Student: An aspartate on a helix, beside a cysteine, marks this site on a GNAT-family acetyltransferase from Gammaproteobacteria.

The target: MPYQPIFELTHNHTLELLALYRKQWWSTSRTLEQTQLCIENSTLCVGIVNEEQQLIGFARVLSDKVFKALIFDVIVDSDYQGQGISTLNLDCIKTHPSLARVQHFELYCLPDMFDFYRKQGFSDEVSGVKLMRLTNPILDNK

The starting nanobody: DVQLVESGGGLVQPGGSLRLSCAASESISSSYYMAWYRQGPGEQRELVAVIISHGVTMYADSVKGRFTISRDNAKNMVYLLMSNLRPEDTAVYYCNRVKRGPWGQGTQVTVSS

Folding the sequences together gives this model.
């Protein structure tokens, strides 16, 4: 494929990522500042660029580099779906030398994505462990 | 399992270069993700370079910009070109499929003045 991974996003790539976030139902309200902080505080970010160096895929990882690597924000530009871009992105994450000692790679997804992630080696058989969430009550939504 | 034989190590001065070779006993088609690891005296084995689908390569920070992994599927070979070598690069180097054992004998690289 003509698409290439990048591991450091330029400022222009960050603006393009913000545009990608605005198209996702779960991230339509993210600001530039939140996007910058998100990138800065992630252990590893993987972008996929086209031949024109435009950002068309993204994922980010939070990890202690020993036990867990949590994969967040897996995005492919809608015009580029169905071309194996998320597979390449996940392969970069799973094989990245900085994560070579991590015991588990984990992510959240809706059930309609199970078949895709199972083909990538993920499983939902996690001994009955479930997500519990506390919404931060002190956040100002203004 | 594919058997892998490393070669090309040796003694080199700091700043020097070496190319390591890894011969596979059977085809290492593009579907196999290949890697170079190293193990220094008394240290744990460290993943230093990976080549995966579509020719994508990734490197440990300690070798980025100095080492280059490549493959020649027609010859069933994987290579590691090492440049600007430093004493801390001294180790036994192993080729393997990513996150797979068993390990071969490796090839010793010694960087010393």

Tutor: All structures and binding outcomes here are computed, not measured. Edits are always in the nanobody, and the residues they touch are the target's. Each variant is compared with the parent sequence, the best so far.

Student: V56 touches the target's P5, while M58 lies against F7, C92, T95, H96 and P97. Would V56I+M58S bind less well than the parent sequence?

Tutor: Yes, far less well in the prediction, with no reliable pose. Serine probably cannot fill methionine's space, though either edit could be responsible.

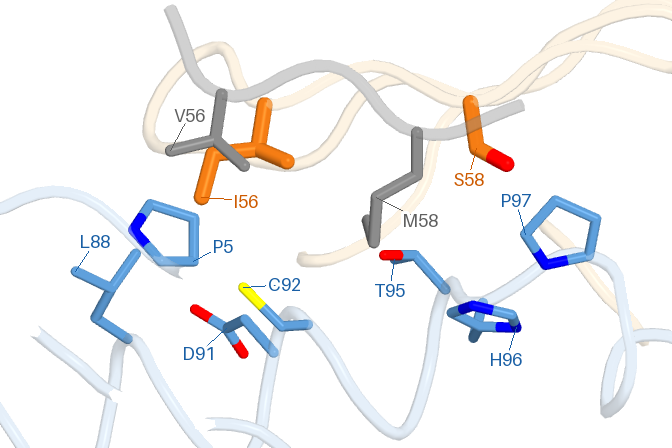
V56I+M58S near target P5, C92 and P97, with old side chains gray, new ones orange and target residues blue. The close-ups each come from a single predicted structure, whose polar contacts are dashed; only those that persist from model to model count as bonds in the text.

Student: S53 grazes L88, and Y59 grazes P97. What is the expected effect of S53R+Y59F?

Tutor: Essentially none, so neither is kept. R53 meets L88 and forms a salt bridge with D91, while F59 still skims P97. The added contacts bring no evident gain.

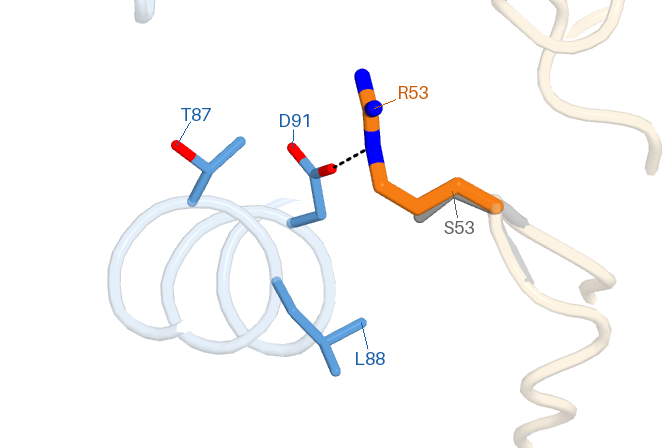
S53R beside target T87, L88 and D91.

Student: Y33 rests against D91 and hydrogen-bonds to it. Does Y33F help or hurt?

Tutor: It hurts predicted binding badly, leaving no dependable pose. Only a hydroxyl is removed, which suggests that the target's aspartate needs a polar partner here.

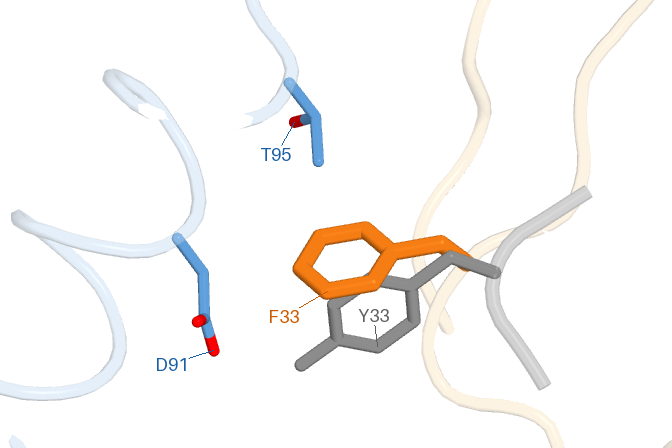
Y33F beside target D91 and T95.

Student: I52 sits against D91, C92 and T95, sharing partners with Y33 and M58. Would Y33R+I52Y+M58L bind less well?

Tutor: Yes, the computed loss is large, and the placement uncertain. Tyrosine may crowd the helix, but three simultaneous edits obscure the cause.

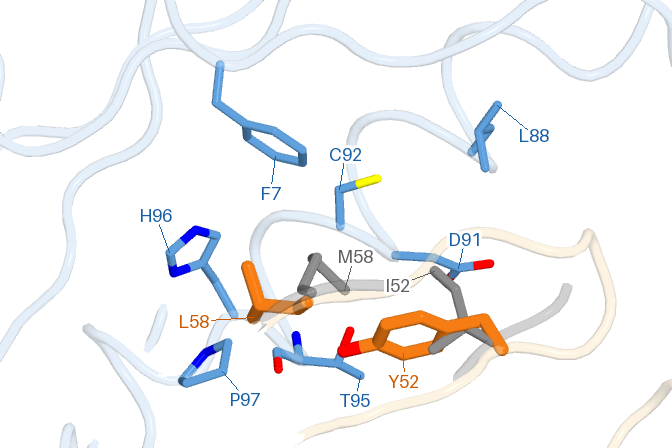
I52Y+M58L overlaid on the parent's pose, near target F7, C92 and T95.

Student: V50 touches P97, Y33 bonds to D91, and S53 brushes L88. What should I expect from Y33L+V50A+S53G?

Tutor: Much weaker predicted binding, without a credible pose. Leucine, like phenylalanine, offers D91 no hydrogen bond, though the two smaller residues may also contribute.

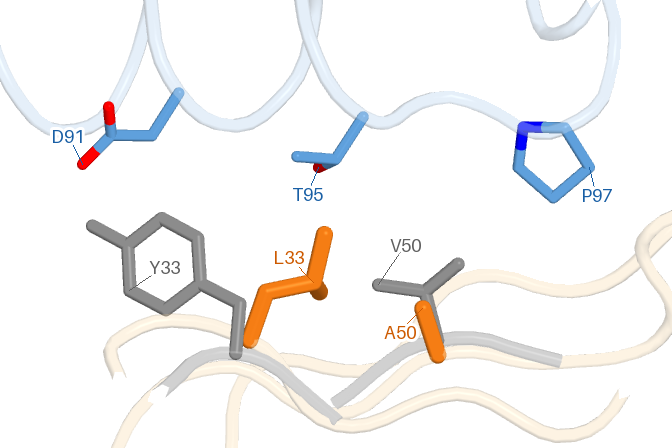
Y33L+V50A overlaid on the parent's pose, near target D91 and P97.

Student: K99 hydrogen-bonds to the backbone of the target's K94, and I52 leans on that same helix. Does I52R+K99S help or hurt?

Tutor: It is predicted to hurt greatly, and no clear pose emerges. Arginine may fit poorly against the helix, and serine may be too short to reach the backbone.

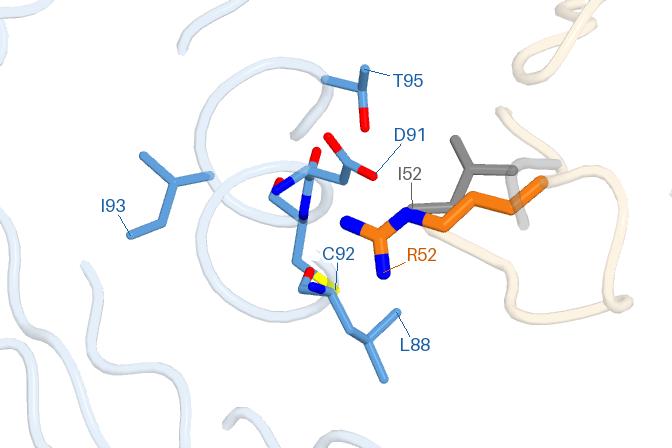
I52R overlaid on the parent's pose, near target D91, C92 and T95.

Student: V50 and, faintly, Y59 touch P97, while I52 meets the helix. Would V50Q+I52L+Y59A bind less well?

Tutor: Yes, far less well as modelled, with no trustworthy contacts. Polar glutamine may suit the proline ring poorly, or leucine's different branching may spoil the fit.

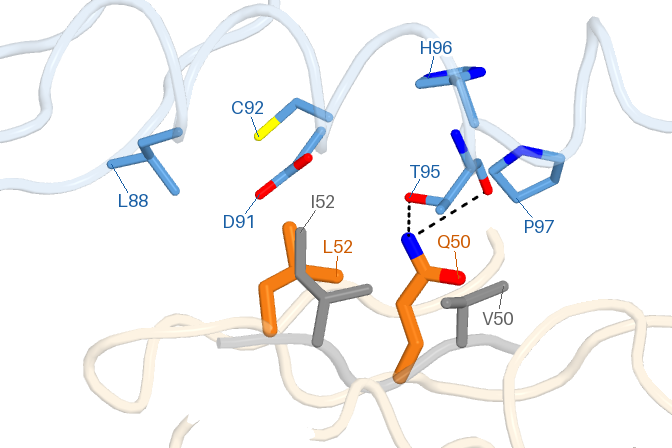
V50Q+I52L near target C92, T95 and P97.

Student: H54 touches M1 and bonds to its backbone, V98 touches T95, and K99 bonds to K94. What is expected of H54N+V98L+K99R?

Tutor: A large drop in predicted binding, with the pose unresolved. These fairly conservative edits alter reach and shape, which may matter for backbone hydrogen bonds, but none is isolated.

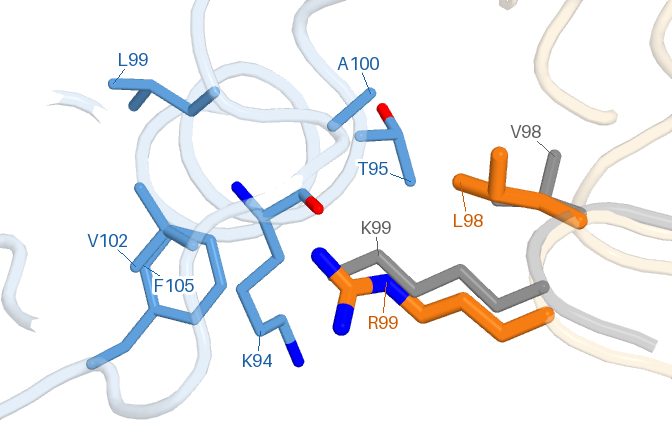
V98L+K99R overlaid on the parent's pose, near target K94 and T95.

Student: Does I52M alone, at the contact with D91, C92 and T95, help or hurt?

Tutor: It hurts severely in the prediction, and no convincing pose remains. Methionine is also hydrophobic, so isoleucine's compact, branched shape seems to matter.

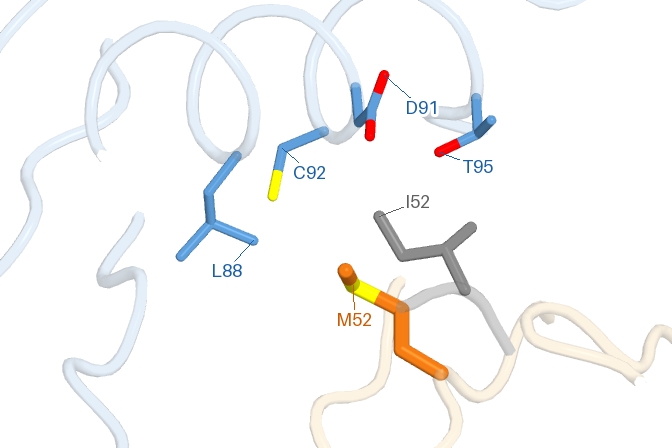
I52M beside target D91, C92 and T95.

Student: V56 covers P5, and M58 the patch around F7 and P97. Would V56M+M58E bind less well?

Tutor: Yes, predicted binding falls steeply, without a settled pose. Burying glutamate's charge on that largely nonpolar patch is probably costly, although V56M could share the blame.

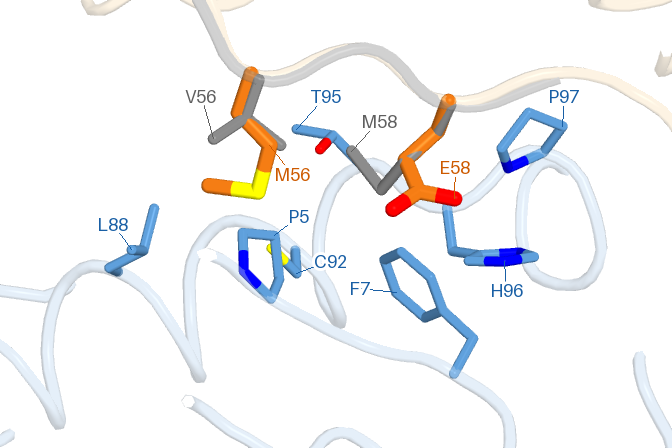
V56M+M58E overlaid on the parent's pose, near target P5, F7 and P97.

Student: With V50 on P97 and I52 on the helix, what is the expected effect of V50L+I52T?

Tutor: Binding is expected to diminish sharply, and the contacts cannot be read. Threonine keeps isoleucine's branching but is smaller and polar, while leucine might crowd P97.

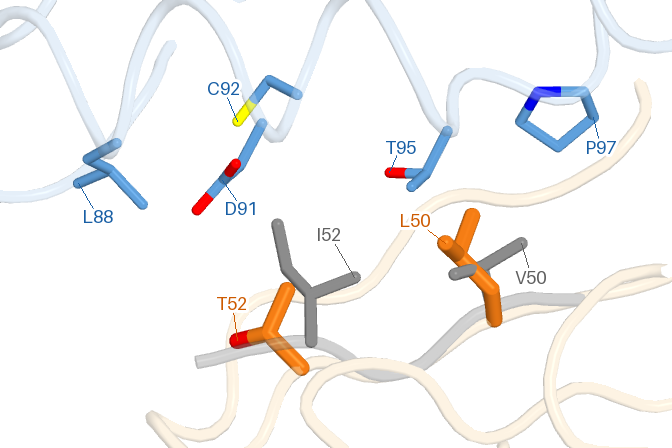
V50L+I52T overlaid on the parent's pose, near target C92, T95 and P97.

Student: H54 lies against M1 and bonds to its backbone. Does H54Y help or hurt?

Tutor: It helps predicted binding and joins the parent sequence. Y54 loses the hydrogen bond but contacts both M1 and L88. Its larger ring probably gains by covering more hydrophobic surface.

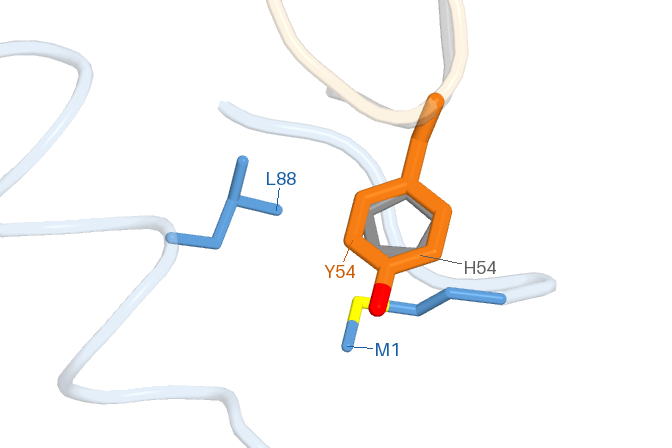
H54Y beside target M1 and L88.

Student: S29 and Y32 have no lasting target contact, while Y33 bonds to D91. Would S29T+Y32D+Y33R bind less well?

Tutor: No, it is predicted to bind better, and all three edits carry forward. T29 and D32 make no stable contact, while R33 forms a salt bridge with D91 despite the target's positive K94 nearby. That pairing plausibly explains the gain, though this variant does not isolate it.

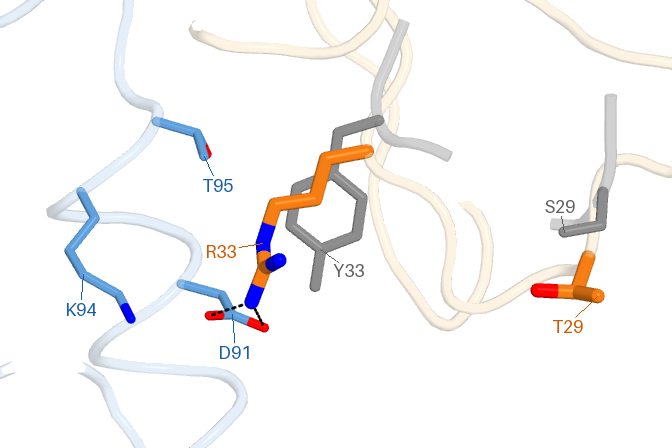
S29T+Y33R with target D91, K94 and T95.

Student: Now R33 pairs with D91, V50 touches P97, and I52 meets the helix. What should R33Y+V50I+I52E do?

Tutor: It is expected to weaken binding greatly, with no reliable pose. Tyrosine is tolerated at 33 in the starting design, so suspicion falls more on glutamate beside the negative D91, without clearing V50I.

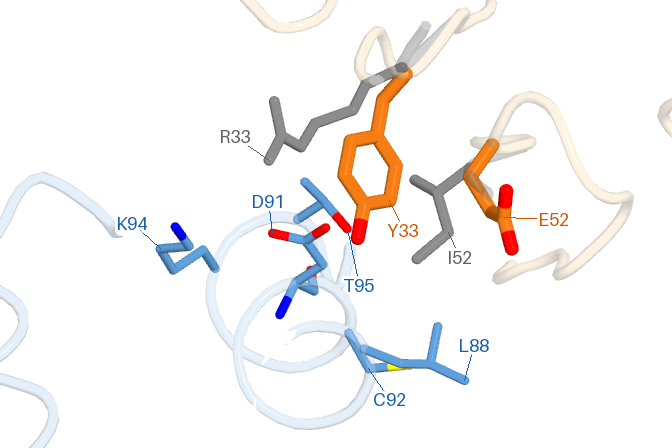
R33Y+I52E overlaid on the parent's pose, near target D91, C92 and K94.

Student: S53 brushes L88, and the nanobody's R100 has no steady partner. Does S53K+R100S help or hurt?

Tutor: It helps in the prediction, and both edits are kept. K53 only skims T87, L88 and D91, and S100 makes no lasting contact. Attraction between lysine and D91 is possible, but the contacts explain little.

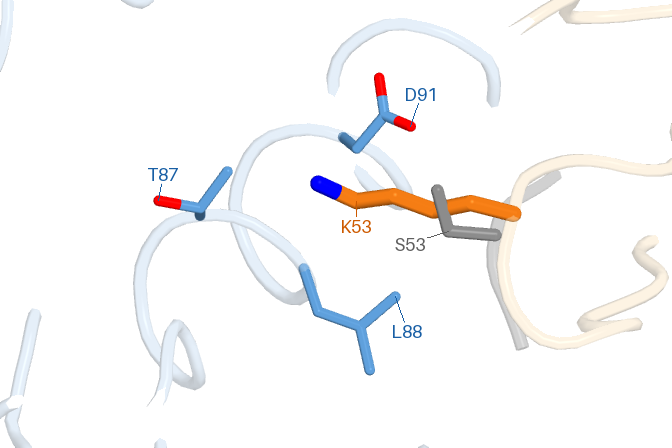
S53K beside target T87, L88 and D91.

Student: I52 and M58 both touch C92 and T95. Would I52T+M58I bind less well?

Tutor: Yes, far less well by computation, with no secure placement. Shortening both side chains may loosen their shared hydrophobic contact.

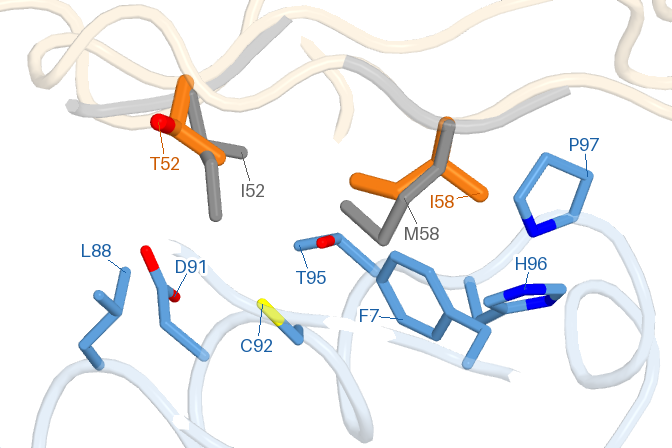
I52T+M58I overlaid on the parent's pose, near target F7, C92 and T95.

Student: G55 has no persistent target contact. What is the expected effect of G55N?

Tutor: Predicted binding stays about the same, so the parent sequence stands. N55 finds no partner either, and elsewhere the nanobody's Q44 loses its packing against R101, apparently at little cost.

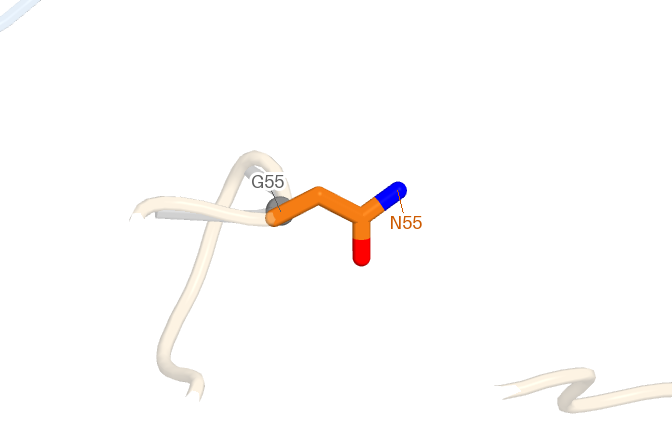
G55N, with no target residue close enough to draw.

Student: T57 grazes F7, and Y59 lightly touches H96 and P97. Does T57P+Y59K help or hurt?

Tutor: It hurts modelled binding heavily, leaving the pose undetermined. Such faint contacts hardly explain that. Proline may distort the strand carrying the nanobody's M58, though Y59K could contribute.

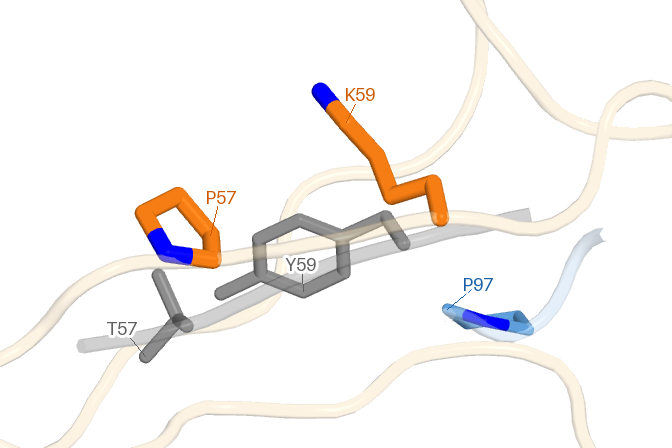
T57P+Y59K near target P97.

Student: Which design is best overall?

Tutor: The one carrying S29T+Y32D+Y33R+S53K+H54Y+R100S. It is predicted to bind far better than the start, with moderate confidence in its interface.

Its sequence: DVQLVESGGGLVQPGGSLRLSCAASESITSSDRMAWYRQGPGEQRELVAVIIKYGVTMYADSVKGRFTISRDNAKNMVYLLMSNLRPEDTAVYYCNRVKSGPWGQGTQVTVSS

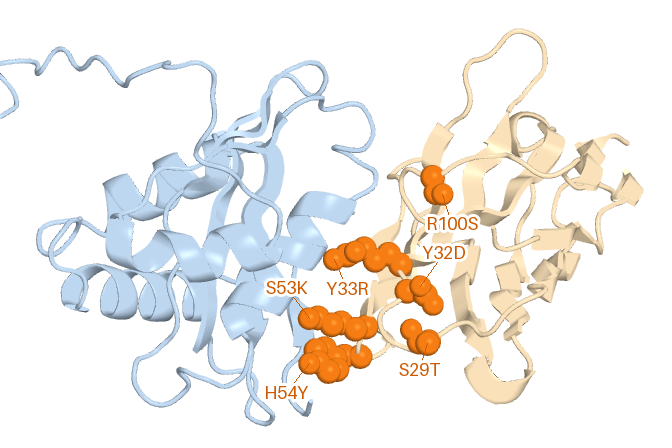
The final complex, with the target pale blue, the nanobody pale orange and side chains differing from the start as orange spheres.

Student: What does this target want from a binder?

Tutor: The predictions favor a closely fitted hydrophobic centre, with the nanobody's I52 on the helix, M58 reaching from F7 to P97, V50 on P97 and V56 on P5. Of these, only I52 is tested alone. Around them, the predictions favor a hydrogen-bond donor at 33 facing D91, arginine in the best design, and tyrosine at 54 over M1 and L88.

The best design also keeps framework Q44 and R45 bonded to the target's R101, L47 against P97 and A100, V98 on T95, and K99 bonded to K94's backbone. The predictions argue against nonpolar residues at 33, replacing I52 even conservatively and, less directly, disturbing M58 or its strand.